# Fitting a helical minibinder to elongation factor G-binding protein

A protein surface that mixes nonpolar and charged side chains poses a chemical problem: covering the nonpolar groups is favorable, but stripping water from the charges is costly unless they find partners. Here a 68-residue minibinder meets that problem on elongation factor G-binding protein from Bacillaceae.

Target sequence: MKPFIKSYQYNVIKSDVIGLVNVHESGCSMDVLDSIKQMMRERIYRLFPNLEQNKKALFDPIFYLNDKKEALVYLLRLKIYVIPFGKISEQLFSTLFDNEKSVKLPSIETIDLRDISYFKWQDPAVNKQFIIATMDNELVGIKGIFTWANKGICEVCNRYEQIGVFTIETDTLTKQSHYMCQDNMKCNQNLTSLDSLHRIITSHTDEKKTTMTLVKF

Starting binder: MDIEEKIEFLMDNAEFILQLIIELIKMLKNGGKKNKKDKEKDKKIAKIFIKELIRILKKIIKYLEKDE

Computed backbone of the complex, before any changes:
């Protein structure tokens, strides 16, 4: 069975599974548990329209988990069906950021590509942050300046986190800024939808005011 | 940082680490399985479990250093 779960969809499933086990451990009534299980089933099946029966069976064990440790093991086993983020290489960076010379690449060997929907890192040598994101089966590169701030609402994951201001300069010489998490991995773990991320990308792409580059994969 | 919170954090992570090790041992003991596809699936799962073990250990170290 080929991977078919997007990273953000896995986050929804994980949140639901952990939520169900927490409710189970609180000792709630069977009627409440059954209602929660029904809502979860509907939400999981909405993530995957037209899901084949063998893939539906993959989710059946969820509804019998009562122990947090077993639930976490199940979620790790499910991860083999998560679509990893595109291959991150020096060639990809050169293609996406061809006007940047001497970009210092981060160490990526410790990153599980199944855990990310977009990749963000700082290059201190050029005082810029770089973003690589997936949109419509293509990779998009964005660059800008990141200024640290305190806690606030991240515009990408919509969670209260340690944030900063990511500033992209447009072709019209106007600057567009977005509040984004300081911790890219935490932000990726928070994602349950890509709508906010794609809105940010689309607003810059449509105006042709961009350091963005598209690579089809 | 409350000492009781530190102990609870360590206990929860230790229990999960043990569960992951138990699952890895089960996969090794069942290595006499017949199907080549199942061997490849177990390898992928084992890699994920090992990465998660490493991640948890790093998280524990970072958490314990937080009070510095």
């Amino acid at each position: 069975m080929k991977p078919f779960i997007k990273s953000y969809q896995y986050n929804v499933i994980k949140s639901d599974v952990i939520g169900l086990v927490n409710v189970h451990e609180s000792g709630c009534s069977m009627d409440v548990l059954d209602s929660i299980k029904q809502m979860m089933r509907e939400r999981i099946y909405r993530l995957f329209p037209n899901l084949e029966q063998n893939k539906k069976a993959l989710f059946d064990p969820i509804f019998y988990l009562n122990d947090k440790k077993e639930a976490l093991v199940y979620l790790l086993r499910l991860k083999i069906y998560v679509i990893p983020f595109g291959k991150i290489s020096e060639q990809l960076f050169s293609t996406l950021f061809d006007n940047e010379k001497s970009v210092k690449l981060p160490s990526i060997e410790t990153i599980d590509l199944r855990d990310i929907s977009y990749f963000k890192w700082q290059d201190p040598a050029v005082n810029k942050q770089f973003i690589i994101a997936t949109m419509d089966n293509e990779l998009v590169g964005i660059k800008g300046i990141f200024t640290w701030a305190n806690k606030g609402i991240c515009e990408v994951c919509n969670r209260y986190e340690q944030i900063g201001v990511f500033t992209i300069e447009t072709d019209t010489l106007t600057k567009q800024s977005h509040y984004m998490c300081q911790d890219n991995m935490k932000c990726n773990q928070n994602l349950t939808s890509l709508d906010s991320l794609h809105r940010i990308i689309t607003s810059h792409t449509d105006e042709k005011k961009t350091t963005m580059t598209l690579v089809k994969f | 940082m409350d000492i009781e919170e530190k102990i609870e954090f360590l206990m929860d992570n230790a229990e999960f680490i043990l569960q992951l090790i138990i699952e890895l041992i089960k996969m090794l003991k069942n290595g006499g399985k017949k199907n080549k596809k199942d061997k490849e699936k177990d390898k992928k799962i084992a890699k994920i479990f090992i990465k998660e073990l490493i991640r948890i250990l790093k998280k524990i170290i970072k958490y314990l250093e937080k009070d510095e």

All structures and effects on binding are computed predictions, presumably reasonable but never measured. Each variant is made from the running best and compared with it. Residues belong to the binder unless assigned to the target.

## Positions along both binder helices

E23I replaces a helix 1 glutamate with a branched hydrocarbon. The starting design cannot be placed reliably on the target, so the contacts of E23, like those of all its residues, are unknown. Under E23I, the interface is predicted to become weaker. The variant's placement is also uncertain, leaving no contacts to explain the loss.

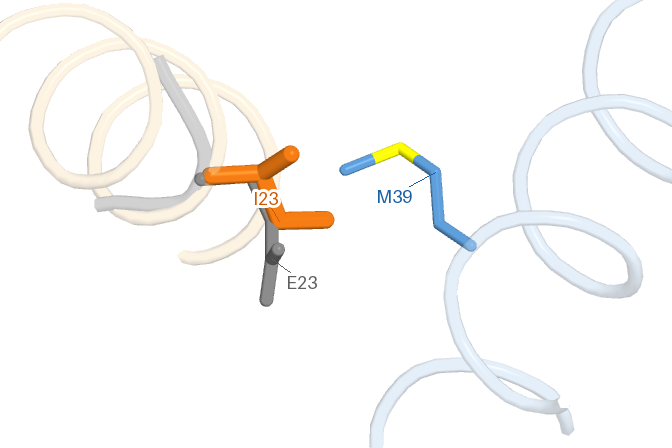
E23I near target M39, with the earlier binder laid onto the variant's pose, the old side chain in gray, the new in orange and target residues in blue. Each close-up shows one of several predicted models, with close polar atoms joined by dashes; the discussion ignores those that don't recur across predictions.

F49K and E52D exchange an aromatic ring for a positive charge and shorten an acid, both on helix 2. Bearing these mutations, the binder is expected to bind less strongly. No dependable pose emerges, and the two effects cannot be separated.

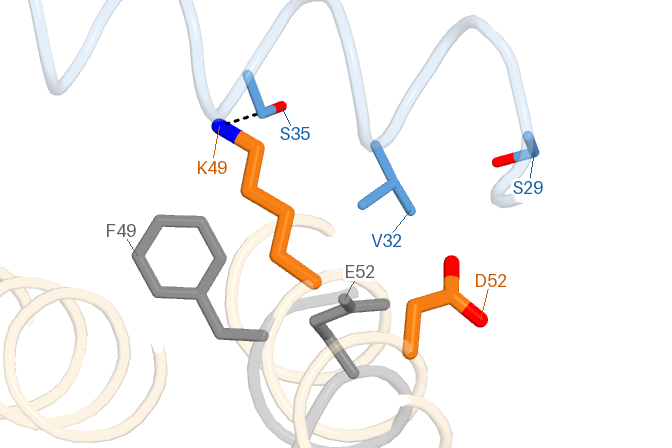
F49K and E52D with target S29, V32 and S35, the earlier binder laid onto the variant's pose.

Q19M removes an amide from helix 1, while I48W puts a bulky indole on helix 2. Carrying both, the binder forms a modelled interaction weaker than that of the running best. Its position stays unresolved, which suggests that adding nonpolar bulk is not enough in itself.

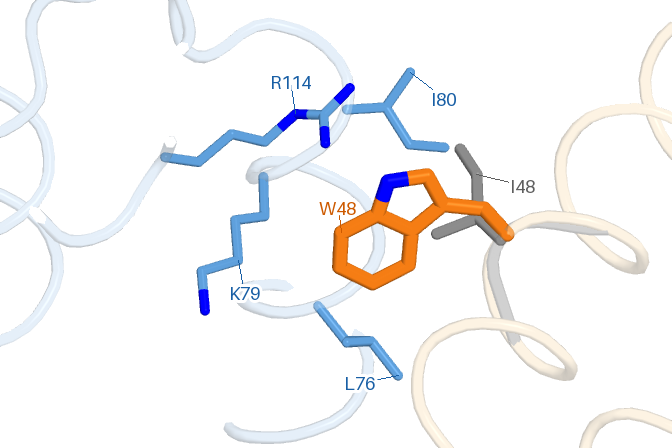
I48W with target L76, K79, I80 and R114, the earlier binder superposed on the variant's pose.

I45E and I48D turn two isoleucines, about a turn apart on helix 2, into acids. In this variant, predicted recognition of the target is poorer than in the running best. There is no trustworthy geometry to inspect, although carboxylates are generally much harder to bury than isoleucines.

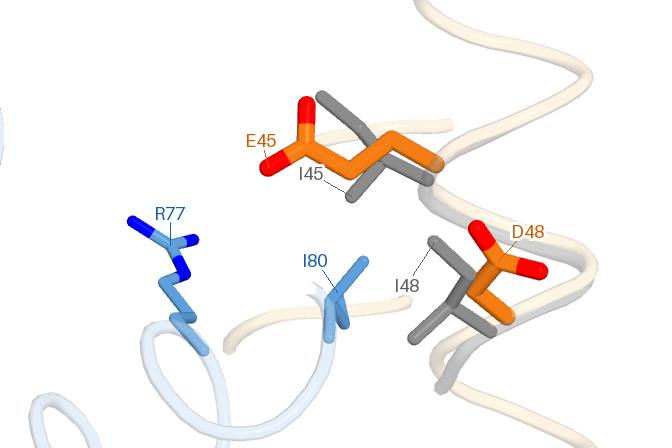
I45E and I48D with target R77 and I80, the earlier binder laid onto the variant's pose.

Consider E23P on helix 1 with F49H on helix 2, a pair that tends to worsen computed binding. The complex again remains undefined. Proline may disturb the helix, and histidine is more polar than phenylalanine, so either could be responsible.

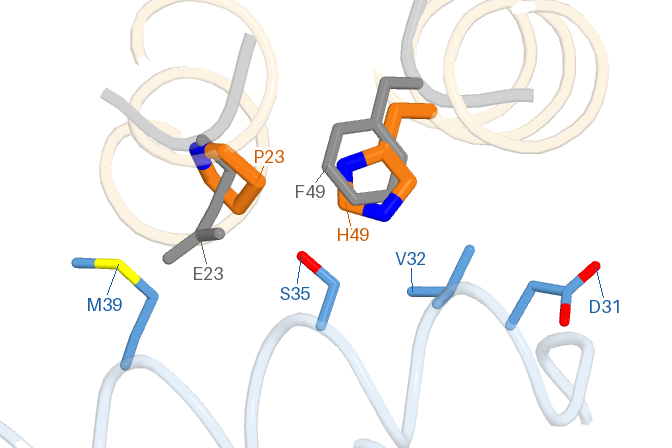
E23P and F49H with target D31, V32, S35 and M39, the earlier binder superposed on the variant's pose.

F49V, made alone, keeps this helix 2 position nonpolar but makes it smaller. Relative to the running best, the variant is predicted to bind worse. No reliable contacts account for this, though the lost ring surface or valine's lower helix preference may matter.

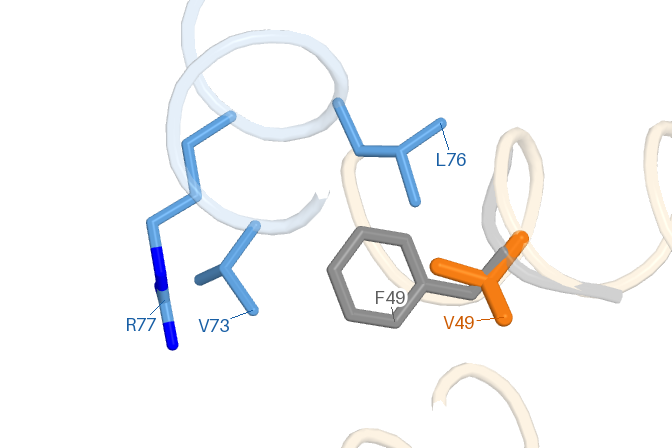
F49V with target V73, L76 and R77.

M27Q makes a helix 1 position polar, and K58F makes a helix 2 position aromatic. Under these mutations, the interface is expected to become neither appreciably stronger nor weaker. The variant can be placed on the target, but Q27 only grazes target R77 and F58 finds no lasting partner. Neither mutation is kept.

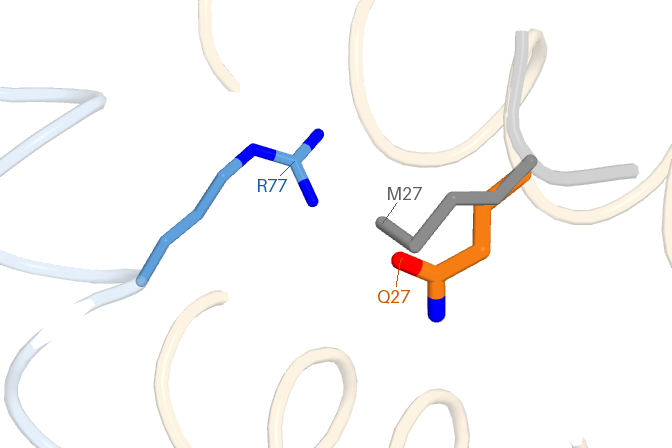
M27Q with target R77.

L20E puts a charge in place of a helix 1 leucine, and E52D again shortens the helix 2 acid. Bearing this pair, the binder is predicted to bind less strongly. Without a credible pose, the cause stays open, and the starting design remains the running best.

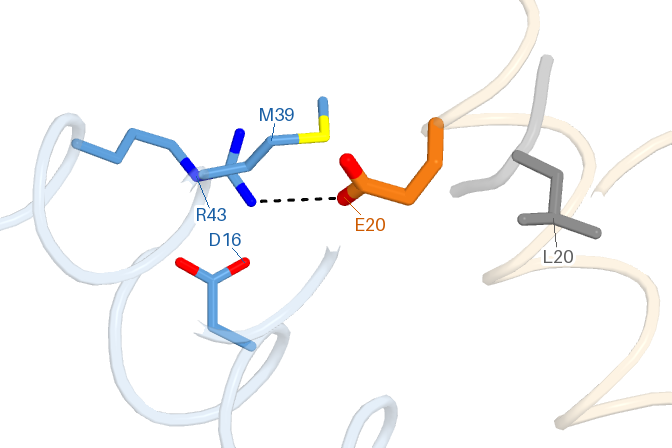
L20E with target D16, M39 and R43, the earlier binder laid onto the variant's pose.

## The middle of helix 2 and outlying sites on helix 1

G31L replaces a flexible helix 1 glycine, and K44E reverses a charge on helix 2. Neither original residue has known contacts. Carrying both mutations, the binder forms a predicted interaction far stronger than that of the running best. The complex is now well defined: E44 makes a salt bridge with target R114, whereas L31 has no persistent contact with the target. The acid plausibly supplies attraction where lysine would be repelled, and leucine may steady the helix, but neither is tested alone. Both are carried forward.

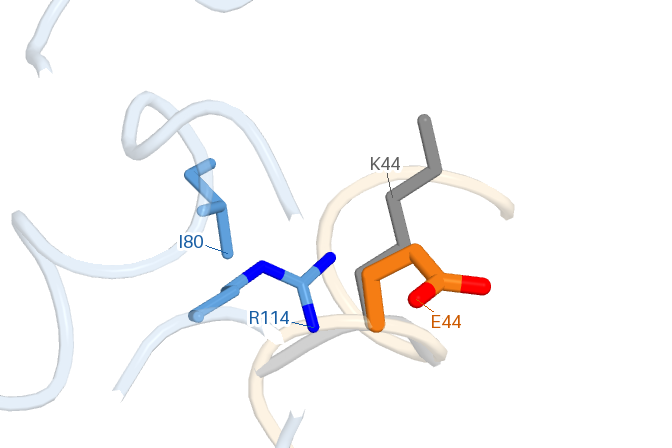
K44E with target I80 and R114.

I48A trims a helix 2 side chain that, in the new running best, rests against target L76, K79 and I80. In this variant, computed recognition is far poorer, and the binder loses its defined placement. A single methyl group probably cannot fill the space among those three residues.

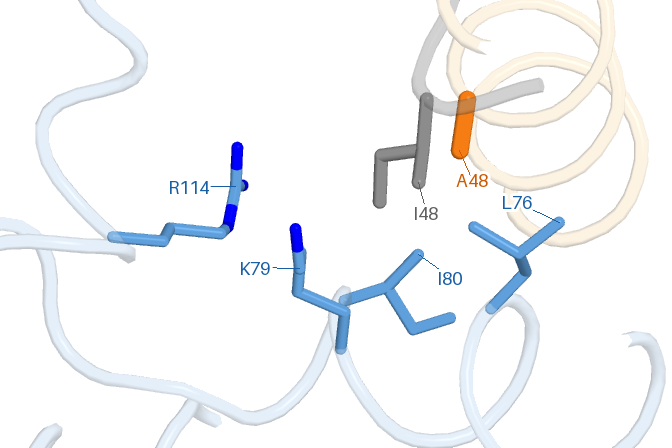
I48A with target L76, K79, I80 and R114.

D12E lengthens a helix 1 acid that just brushes target K69, and I48T introduces a hydroxyl where isoleucine meets target L76, K79 and I80. This combination tends to improve modelled binding, and it becomes the running best.

T48 lies against target L76, K79 and R114 and forms a hydrogen bond to that arginine, while E12 has no stable contact. Elsewhere, E15 loses its packing and salt bridge with target K69, E44 loses its bridge to target R114, and K51 comes close to the same arginine's like charge. These mixed changes do not fully explain the gain. Threonine may keep enough branched bulk while suiting a partly polar setting, but its effect is not isolated from that of D12E.

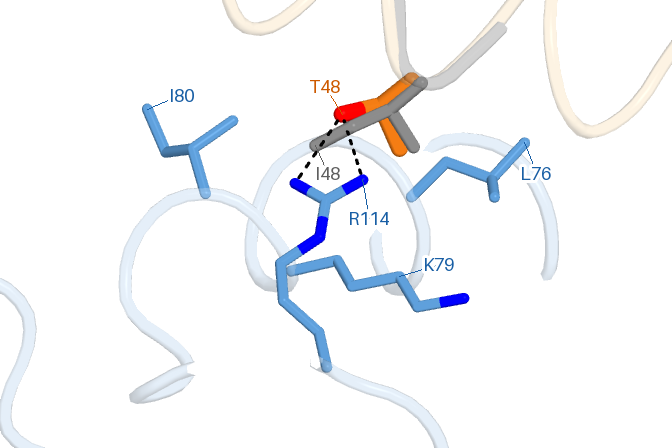
I48T with target L76, K79, I80 and R114.

## Side chains around target L76 and I80

L20F enlarges a helix 1 residue that touches target L76, and K41E reverses the charge of a helix 2 residue lying against target I80. Relative to the running best, the pair is expected to bind worse. Yet F20 reaches target L72 as well as L76, and E41 keeps its packing while adding a hydrogen bond to target Y81. I45 also gains contact with target R77, and F49 with target V73. These additions do not explain the decline, which may reflect a poorer fit of the ring or the altered charge.

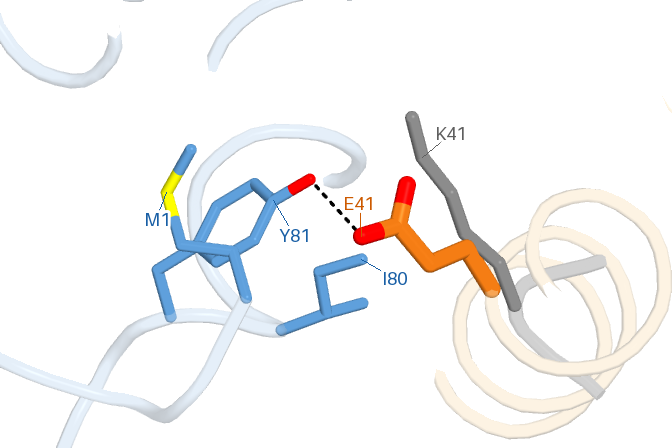
K41E with target M1, I80 and Y81.

L20F, at the same contact with target L76, is next paired with D42N, which neutralizes a helix 2 acid that has no regular target partner. Under these mutations, the predicted interface becomes far weaker, and no reliable pose remains. Both variants containing F20 lose ground, which casts suspicion on the ring, although D42N could also act through the binder's own structure.

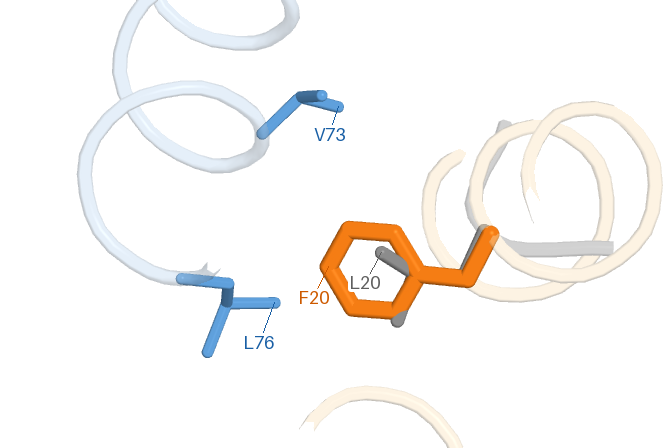
L20F with target V73 and L76.

L20M gives the contact with target L76 a more flexible side chain, while F49H alters a ring that sits against target L76 and R77. Bearing both, the binder is computed to bind far less strongly and can no longer be placed with confidence. Every variant replacing F49 fares worse, consistent with a need for a large nonpolar ring, though L20M may share the blame here.

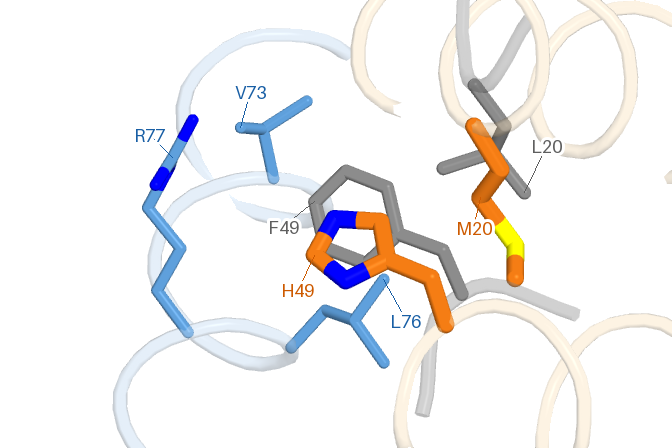
L20M and F49H with target V73, L76 and R77.

On helix 2, K41R changes the basic group beside target I80, and E52L removes the charge from a residue touching target L76. Carrying these mutations, the binder forms a modelled interaction far weaker than that of the running best. Its pose becomes uncertain, so contacts offer no explanation. Keeping one charge and adding hydrocarbon near a target leucine is evidently no guarantee of a fit.

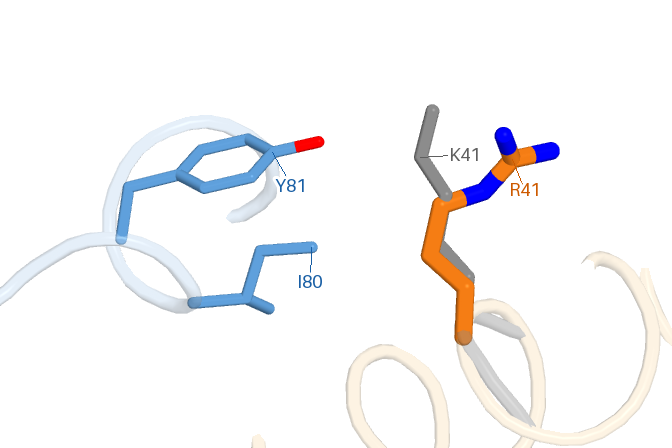
K41R with target I80 and Y81, the variant laid onto the earlier design's pose.

## The charged edge near target R114

K51R replaces the helix 2 lysine that sits near the positive charge of target R114. In this variant, predicted recognition is improved over the running best, and the mutation is kept.

R51 remains near target R114 but also lies against D112, in a target loop, and forms a salt bridge with it. E44 regains its bridge to target R114, and I45 meets target R77. T48 gives up its contacts with target R114 and forms a hydrogen bond to the backbone of target L76. Arginine's longer reach and broad guanidinium group probably allow a pairing that offsets the nearby repulsion.

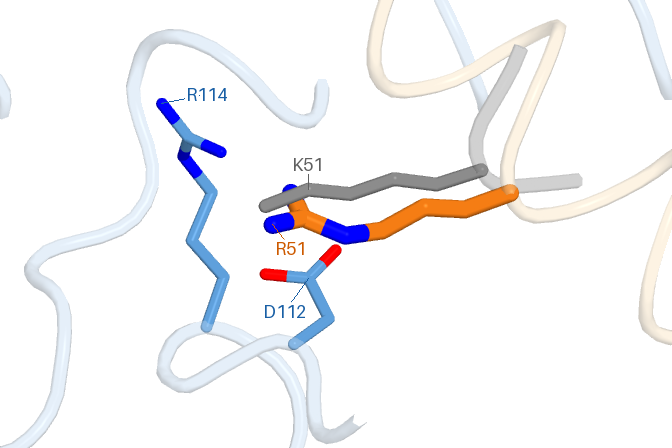
K51R with target D112 and R114.

## The interface as a whole

The best design overall carries D12E, G31L, K44E, I48T and K51R. It has a confidently modelled interface and is predicted to bind far better than the start.

Final binder: MDIEEKIEFLMENAEFILQLIIELIKMLKNLGKKNKKDKEKDKEIAKTFIRELIRILKKIIKYLEKDE

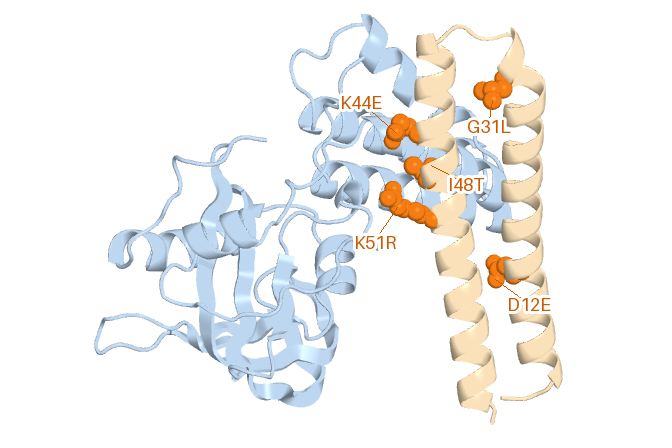
The whole final complex, with the target in pale blue, the binder in pale orange and side chains that differ from the start as orange spheres.

The predictions favor a binder that covers the nonpolar patch of target L72, V73, L76 and I80 with two helices. On helix 2, F49 lies against target L76 and R77, I45 against target R77 and I80, K41 against target I80, and E52 against target L72 and L76. Helix 1 adds L20 on those two leucines, F16 on target K68, K69 and L72, and Q19 on target K69. Position 49 appears to need a large nonpolar ring, position 20 is best left as leucine, and position 48 suits a medium, branched side chain such as threonine or isoleucine.

Around this patch, the predictions favor complementary charges: an acid at 44 for target R114 and arginine at 51 for target D112. In the final model, E23 also pairs with target R77, and E12 with target K68. The predictions argue against alanine at 48, replacing F49, and isoleucine at 23. With less certainty, because the mutations come in pairs, they also disfavor acids at 20, 45 or 48, bulky rings at 20 or 48, proline within helix 1, and changes to K41 or E52.